# Designing a minibinder against a polymer-forming cytoskeletal protein

Target, a polymer-forming cytoskeletal protein: MRRILLALALLLPLAAMASDNDTDKVNGDVHVTAGQHVGKASSVNGDVDVADHAVVEKASTVNGEVKLGQQAQAGEVDTVNGDIEMAAGARVQGKVEAVNGAIHLARGAEVDGHLSNVNGTITLEDAHAAAGIETVAGDITIGANSRVEGGILVDKPNNGWFHSGSTRKPVIVIGPHAVVQGTLEFRREVVLKVSDSAQIGPVKGTTVEKFSGATP

Starting minibinder, 91 residues: MEFVVKQVEPGVFVVLVFVSKNEVYIYVTLNYDVDEKVTLEEAKEKAIEKAKEFLKENGLGVKTFTLESEKEKKFPYANSFTFIFKVILEQ

The two are predicted to dock like this:
Amino acid sequence: MRRILLALALLLPLAAMASDNDTDKVNGDVHVTAGQHVGKASSVNGDVDVADHAVVEKASTVNGEVKLGQQAQAGEVDTVNGDIEMAAGARVQGKVEAVNGAIHLARGAEVDGHLSNVNGTITLEDAHAAAGIETVAGDITIGANSRVEGGILVDKPNNGWFHSGSTRKPVIVIGPHAVVQGTLEFRREVVLKVSDSAQIGPVKGTTVEKFSGATP
Amino acid sequence: MEFVVKQVEPGVFVVLVFVSKNEVYIYVTLNYDVDEKVTLEEAKEKAIEKAKEFLKENGLGVKTFTLESEKEKKFPYANSFTFIFKVILEQ
């Protein structure tokens, strides 16, 4: 088994992960000070706060929220049980991923990689997602003037054989002057509402409900 | 510290956290559609099964296996359960 710790080292090479620029906690919050440049900022039971203008290679937690301050930058962001908040102008070069949590991109925020969750809302407020958006069981709001490349996927839940489907439908809103490039694919029942002034790619798996004005 | 999140089956996520050479925490999150009737005890049984499977697949021998936490959270379209196990490894 200590020789099997070598297999653990393949999964989590503890010595290679310990760097001067990392901050890790099992229990407790991690705070990256404004303007700091660090490697990994991680918690297991706690929040990870990356303050304004800070730069991290990765911000992650398991049970907790990840917050990126104004103009903060991260290589990747993830959580399992908790929300991800990106303040104005924050940027993630890679993926932004939750399982059970909402993801919110404020004005000017940008995600260059895949943006996904399983349960929870995804909201863009005049923001940019460059490599597709995916959820299973949550509402999606592409707010006014937002831009999405790589399409949108709402996948079906992976149900056991005792379950025949959901009676509730996620609501997908594409707001005024938003642009969604790529396919919008709905593998489960949804309500898709698209502003008259939005531009979208091909739609599979549902029908479009158009609306006028700021909100449907 | 790196957290490896793995979906071991649809809607079931396992996270392995090494505290020391001999002490590991395993987080199992199970997501069920809101219409699926699953009790906390049923979810716990499955979480234990999946945690032990994951340990075996990674070649980790178990000295003790202890439930530390159990939580249920309801979402508009899903019910989610999270279990935390503390594991003391053999060596």
């Amino acid at each position: 088994m200590r020789r099997i710790l070598l297999a653990l080292a393949l999964l989590l090479p503890l010595a290679a992960m310990a760097s001067d620029n990392d901050t890790d906690k099992v229990n407790g919050d991690v705070h990256v000070t404004a303007g700091q440049h660090v490697g990994k900022a991680s918690s297991v039971n706690g929040d990870v706060d990356v303050a304004d203008h800070a730069v991290v290679e990765k911000a992650s937690t398991v049970n907790g929220e990840v917050k990126l301050g104004q103009q903060a930058q991260a290589g990747e962001v993830d959580t399992v049980n908790g929300d991800i908040e990106m303040a104005a102008g924050a940027r993630v070069q890679g993926k932004v991923e939750a399982v059970n949590g909402a993801i919110h991109l404020a004005r000017g925020a940008e995600v260059d990689g895949h943006l996904s969750n399983v349960n929870g809302t995804i909201t863009l407020e005049d923001a940019h997602a460059a490599a597709g958006i995916e959820t299973v069981a949550g509402d999606i709001t592409i707010g006014a003037n937002s831009r999405v490349e790589g399409g949108i996927l709402v996948d079906k839940p992976n149900n056991g054989w005792f379950h025949s489907g959901s009676t509730r439908k996620p609501v997908i809103v594409i707001g005024p002057h938003a642009v969604v490039q790529g396919t919008l694919e709905f593998r489960r029942e949804v309500v898709l509402k698209v502003s008259d002034s939005a531009q979208i790619g091909p739609v599979k798996g549902t029908t479009v409900e158009k609306f006028s004005g700021a909100t449907p | 510290m790196e957290f490896v999140v793995k979906q071991v089956e649809p809607g079931v996520f396992v996270v392995l956290v090494f505290v020391s050479k001999n002490e590991v925490y395993i987080y199992v999150t199970l997501n069920y559609d809101v219409d699926e009737k699953v009790t906390l005890e049923e979810a716990k049984e499955k979480a234990i099964e999946k945690a032990k499977e994951f340990l075996k697949e990674n070649g980790l021998g178990v000295k003790t296996f202890t439930l530390e936490s159990e939580k249920e959270k309801k979402f508009p379209y899903a019910n989610s359960f999270t279990f935390i196990f503390k594991v003391i490894l053999e060596q």

The site centres on target loops that each pair a valine with an asparagine: V44 and N45, V62 and N63, V80 and N81, V99 and N100, V118 and N119. Target D24 and V26 lie toward one end, and the target stretches A137 to D139 and N158 to P170 toward the other.

All structures and binding changes here are computed rather than measured, and come from a model that evaluates predicted interfaces. Each trial mutates the current lead, the best binder so far, which is initially the starting design. Residues belong to the binder unless marked as the target's.

## The flanking loops and the N-terminus

Problem 1. Is the predicted effect of F18M, D35N and F75Y on affinity enhancing, neutral or detrimental?

Solution. Detrimental. Y75 rests against target N100 and N119 as F75 does, and N35 still only grazes the target, while M18 loses a faint contact with target L14. The binder shifts, and Y77 replaces the P76 backbone in hydrogen bonding to target R168. These small changes do not clearly explain the loss.

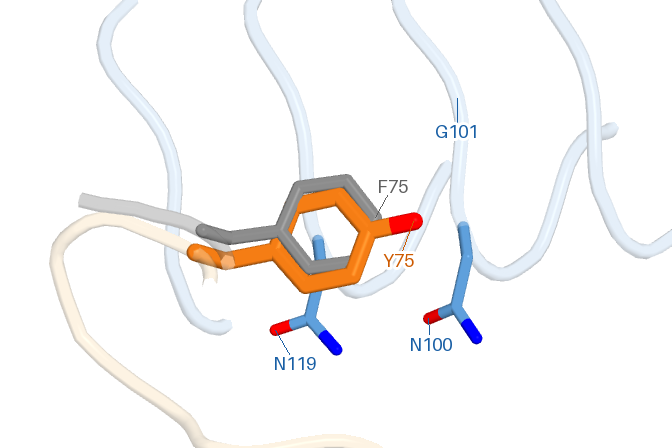
F75Y beside target N100, G101 and N119, with the old side chain gray, the new one orange and target residues blue. The close-ups each come from a single predicted structure, whose polar contacts are dashed; some don't hold up in repeat predictions, and the text doesn't count them.

Problem 2. With D33L and D35T, would the binder be expected to hold the target more firmly?

Solution. No, less firmly. In the current lead, D33 lies against target H163, and D35 brushes target S166 and T167. The variant cannot be placed reliably, so its contacts are unknown. Removing negative charge near a target loop carrying R168 and K169 may be unfavorable.

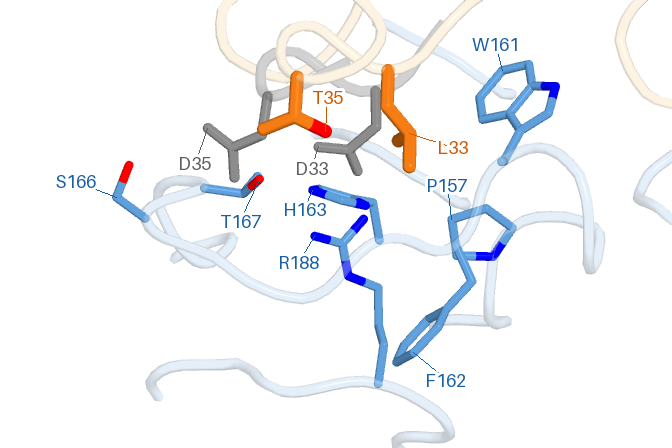
D33L and D35T near target F162, H163, S166 and T167.

Problem 3. Assuming the F3E and L89F variant were built, would it be predicted to beat the current lead at binding?

Solution. Probably not; it would fall far short. F3 covers target V44 and V62, whereas L89 has no stable contact. No dependable binding mode emerges for the variant. A likely cause is E3, since valines offer a carboxylate nothing in exchange for the water it must shed.

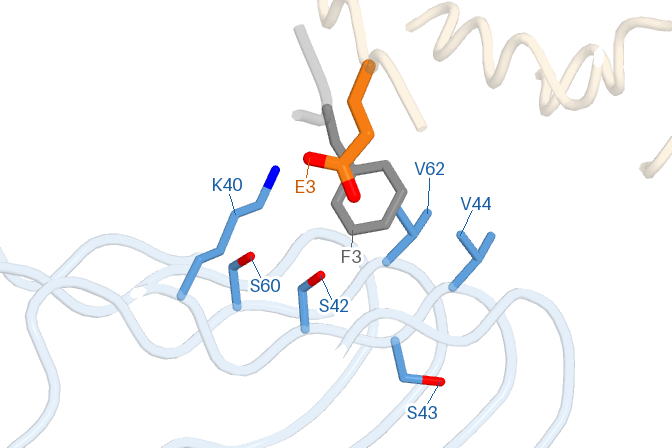
F3E with target K40, V44 and V62.

Problem 4. How is predicted binding affected by E2Y and D33L?

Solution. Negatively. E2 forms a salt bridge with target K40 and touches target L12 and M17. Y2 merely skims that lysine, and the M1 backbone loses its hydrogen bond to target D24. L33 reaches target F162 as well as H163, but this added nonpolar contact apparently cannot compensate.

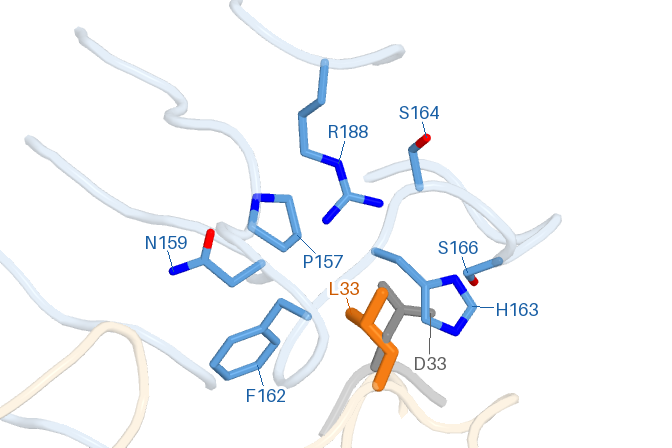
D33L beside target F162, H163 and S164.

Problem 5. True or false: K21D and F75K would cost the binder some predicted binding.

Solution. True, binding is lost in the model. Position 21 stays off the interface. K75 trades the ring's contact with target N100 and N119 for a hydrogen bond to the target N100 backbone. The binder repositions, gaining some contacts but losing the salt bridge from E2 to target K40. A flat ring may cover these asparagines better than a flexible, charged chain.

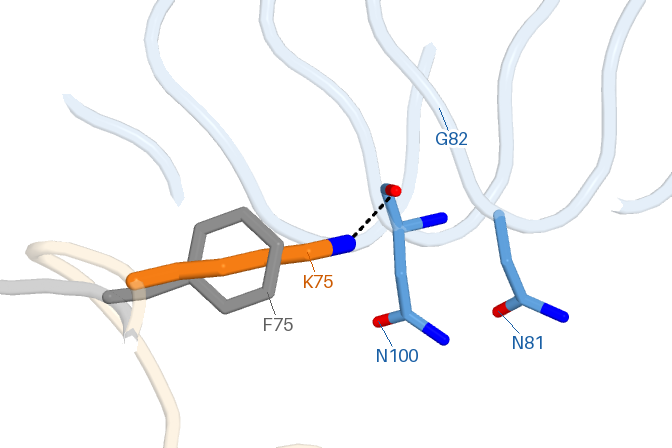
F75K near target N81, G82 and N100, with the old binder overlaid on the new pose.

Problem 6. Classify the modelled effect of P10M, V34A and A78Y on affinity: enhancing, neutral or detrimental?

Solution. Detrimental. M10 extends from target N158 to P157 and W161, and Y78 settles on target N100 and N119. However, A34 no longer reaches target R168, F75 leaves target N100, and the shifted binder loses the E2 salt bridge. The larger side chains may be displacing useful contacts as they make their own.

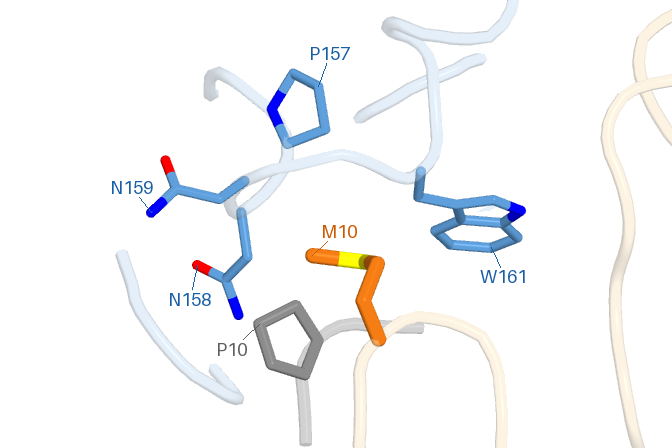
P10M with target P157, N158, N159 and W161.

## The loop around position 77 and its neighbouring strands

Problem 7. Given F3V, L60M and Y77F, would the modelled binder grip the target more firmly?

Solution. No, far less firmly. Y77 nestles among target A137 to D139 and R168 to P170, hydrogen bonding to target D139 and the K169 backbone. F77 lacks the hydroxyl, V3 offers target V44 and V62 less surface, and L60 has no steady contact to lose. With no trustworthy placement of the variant, either aromatic position could be responsible.

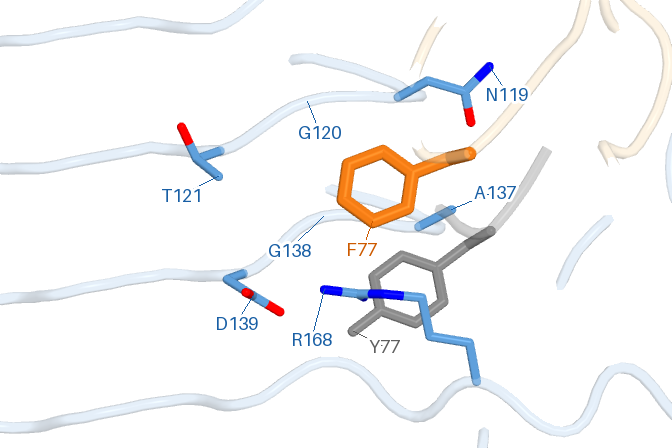
Y77F among target A137, G138, D139 and R168.

Problem 8. If built, would the Y77F and S80E variant be expected to outbind the current lead?

Solution. Probably not; it would trail by a wide margin. The Y77 hydroxyl is again missing, and S80, which hydrogen bonds to target N100, becomes longer and charged. The model cannot settle on a complex. Both trials containing Y77F point toward the hydroxyl mattering, although neither isolates it.

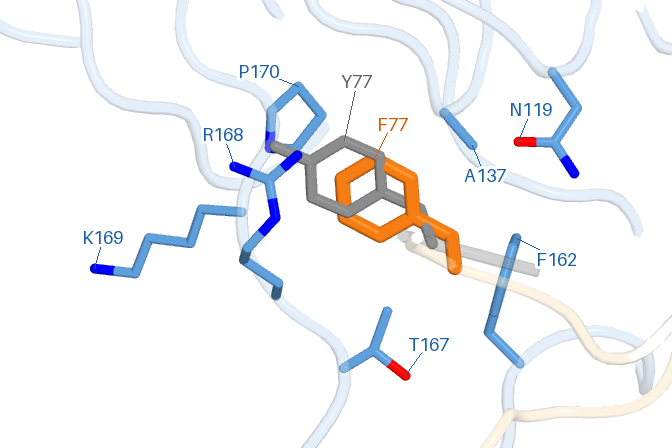
Y77F with target A137, R168, K169 and P170.

Problem 9. How does computed binding respond to L30S and A78M?

Solution. Positively, and both mutations enter the current lead. A78 only grazes target N119, whereas M78 reaches target A137 and P157. The binder adjusts, bringing E36 against target F162. Flexible, nonpolar methionine plausibly fills space that alanine leaves empty. Position 30 has no lasting contact either way, though S30 could act indirectly.

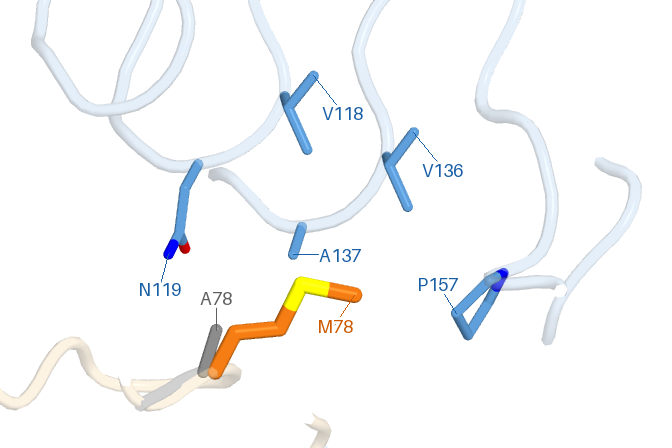
A78M beside target N119, A137 and P157.

Problem 10. True or false: T29Y, E36S and Y77W would reduce predicted binding.

Solution. True, and by a lot. W77 moves onto target N119 and G120, abandoning the tyrosine's niche and its hydrogen bonds to target D139 and K169. Y29 adds contact with target V62 but loses the hydrogen bond to target N81, and S36 lets go of target F162. In the shifted complex, bulk seems a poor substitute for well-placed hydroxyls.

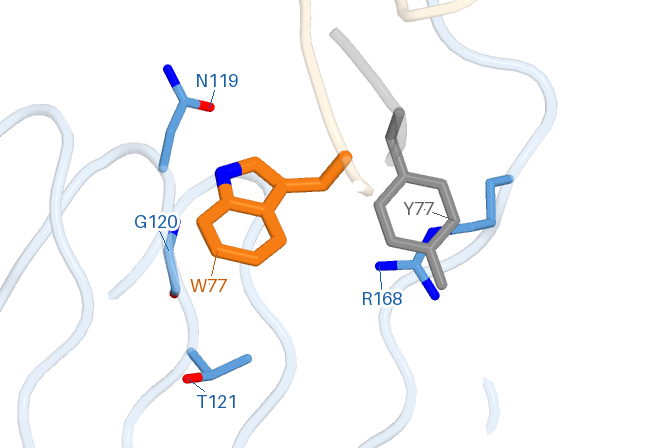
Y77W near target N119, G120, T121 and R168, with the old binder overlaid on the new pose.

## The sheet face and its borders

Problem 11. Are Y27V and E72R enhancing, neutral or detrimental for predicted affinity?

Solution. Detrimental. Y27 spans target V44, N45, V62 and N63 and hydrogen bonds to target N45, while V27 keeps only target V62. The binder moves, loosening Y77 from target D139, K169 and P170. Position 72 stays out of contact, so a reasonable inference is that valine leaves the target asparagines without a polar partner.

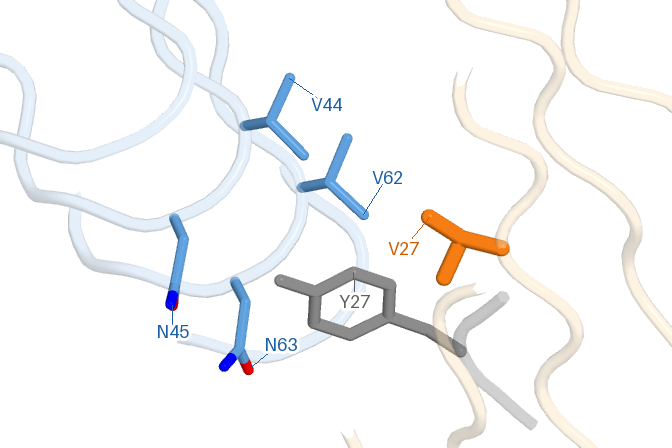
Y27V facing target V44, N45, V62 and N63.

Problem 12. Would D33E and P76N give a firmer predicted hold on the target?

Solution. No, a weaker one. Where D33 just brushes target S166, E33 forms a salt bridge with target R188. N76 loses the backbone hydrogen bond from P76 to target R168 and makes nothing in its place. That unreplaced contact may outweigh the new charge pair.

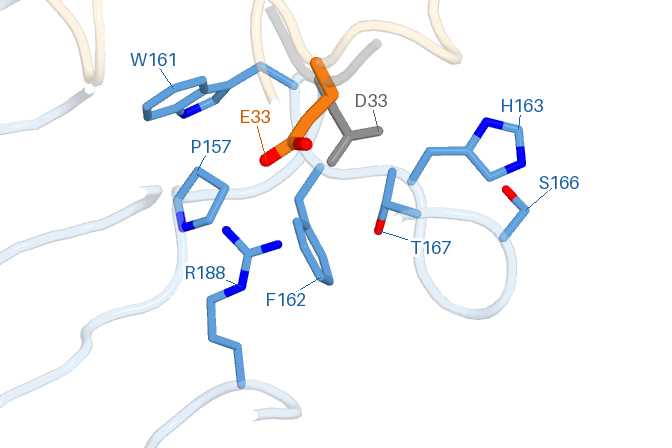
D33E with target H163, S166 and R188.

Problem 13. Assuming V5G and M78Y were introduced, would predicted binding surpass that of the current lead?

Solution. Probably not; it would be far weaker. V5 lightly touches target V80, and M78 lies against target A137 and P157. The variant has no reliable docked arrangement. A rigid ring may not fit where methionine does, and glycine may destabilize the binder's first strand.

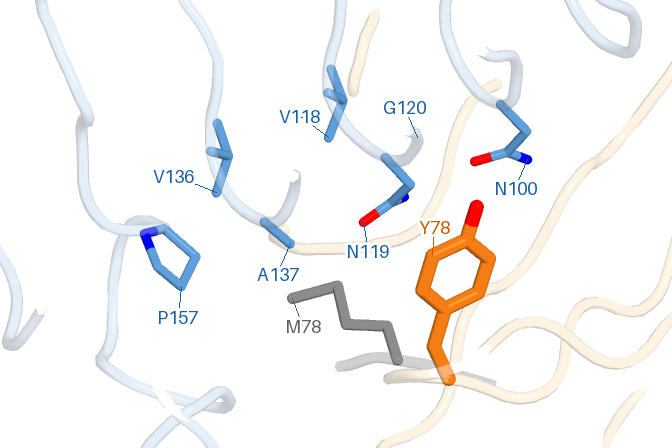
M78Y among target N100, N119, A137 and P157.

Problem 14. How is modelled binding affected by K46L and Y77D?

Solution. Very negatively. Position 46, on the helix, has no stable contact before or after. D77 retains only target R168 from the tyrosine's surroundings, and M78 leaves target A137 as the binder shifts. Aspartate is probably too short to fill the niche, and target D139 may repel it.

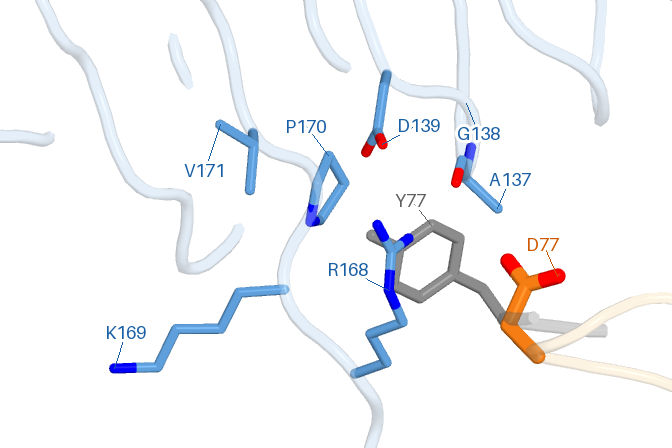
Y77D beside target D139, R168, K169 and P170.

Problem 15. True or false: Y25Q, Y27T and P76K would cost the binder some of its expected binding.

Solution. False; it gains predicted binding, and all three mutations carry forward. Q25 hydrogen bonds to target N45, where Y25 has no steady partner. T27 gives up the ring's broad coverage but keeps target V62 and hydrogen bonds to target N63, which a valine side chain cannot do. K76 exchanges the backbone bond to target R168 for a salt bridge with target D139, while D35 pairs with target R168. Better polar matching probably explains the gain, though the credit cannot be divided.

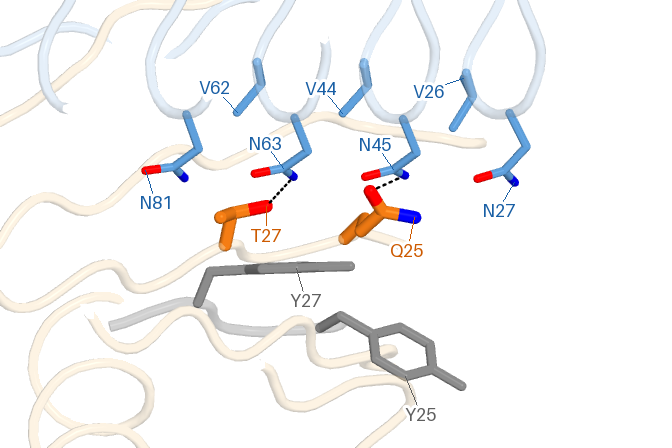
Y27T and Y25Q facing target V44, N45, V62 and N63.

Problem 16. Classify the computed effect of V15L and N31S on affinity: enhancing, neutral or detrimental?

Solution. Strongly detrimental. V15 sits against target V62, and N31 hydrogen bonds to target N100. Although both mutations look conservative, the variant yields no convincing complex. Leucine may crowd a closely fitting surface, and serine may be too short to reach the asparagine.

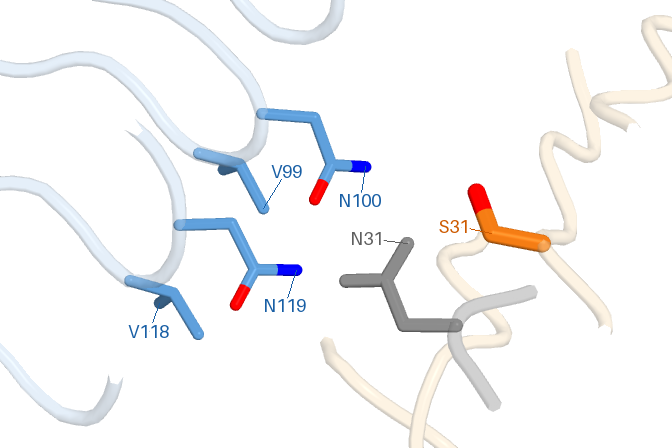
N31S near target V99, N100, V118 and N119.

Problem 17. Carrying K6E, F75M and M78G, would the binder be predicted to hold on more firmly?

Solution. No, much less firmly. F75 covers target N100, N119 and G120, M78 meets target N119 and A137, and K6 grazes target L5. None of the replacements keeps a stable contact. The binder shifts, also separating M1 from target D24 and F3 from target V62, which suggests that packing at one end helps align the other.

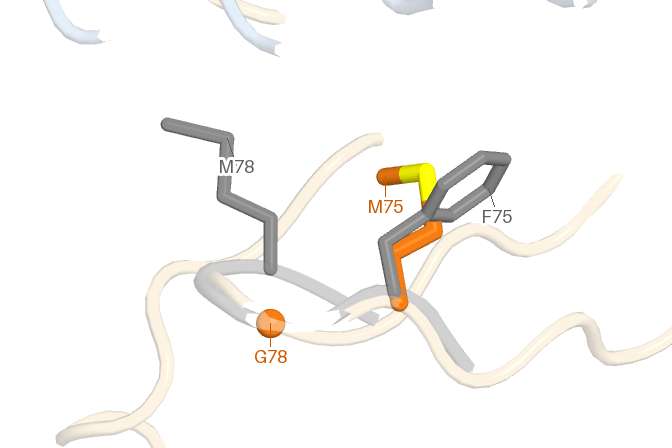
M78G and F75M, with the old binder overlaid on the new pose and no target residue near enough to draw.

Problem 18. Were the T82I and I84N variant built, would it beat the current lead in predicted binding?

Solution. Most likely, yes, and both mutations are kept. I84 only skims target N45 and N63, whereas N84 hydrogen bonds to target N63. I82 swaps the threonine's hydrogen bond to target N81 for packing against it, and the M78 backbone gains a hydrogen bond to target N119. Pairing amide with amide plausibly helps, but neither mutation is tested alone.

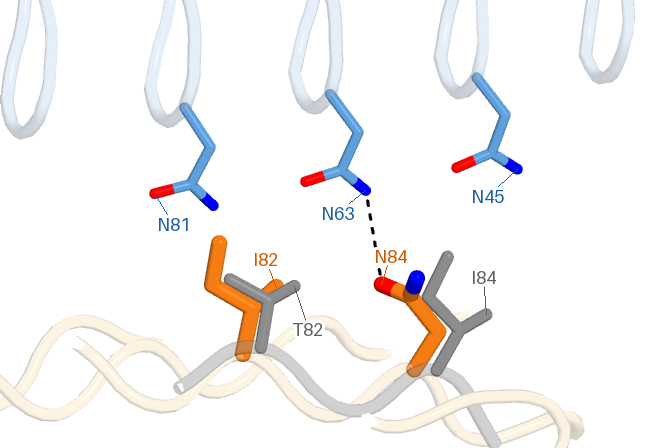
T82I and I84N beside target N45, N63 and N81.

## The whole interface

The best design overall carries Y25Q, Y27T, L30S, P76K, A78M, T82I and I84N, and is predicted to bind far better than the starting design.

Final sequence: MEFVVKQVEPGVFVVLVFVSKNEVQITVTSNYDVDEKVTLEEAKEKAIEKAKEFLKENGLGVKTFTLESEKEKKFKYMNSFIFNFKVILEQ

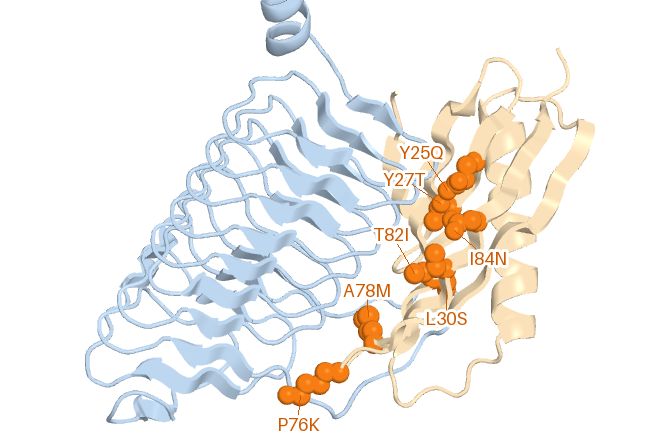
The final complex, with the target pale blue, the binder pale orange and side chains that differ from the start as orange spheres.

Because every trial combines mutations, preferences at single positions are inferences. Along the repeated loops, the predictions favor nonpolar side chains opposite valines: F3, F13, V15 and V17 together cover target V44, V62, V80 and V99. Opposite asparagines, they mostly favor amides and small hydroxyl side chains. Q25 meets target N45, T27 and N84 meet target N63, T29 meets target N81, and N31 and S80 meet target N100, with I82 adding packing alongside.

Toward target D139 and R168, the predictions favor tyrosine at 77 for both its ring and its hydroxyl, phenylalanine at 75, flexible methionine at 78, and the complementary charges of K76 and D35.

They argue against replacing Y77, shrinking or charging F3, putting tyrosine or glycine at 78, and removing an asparagine's hydrogen-bonding partner when no other remains to serve it.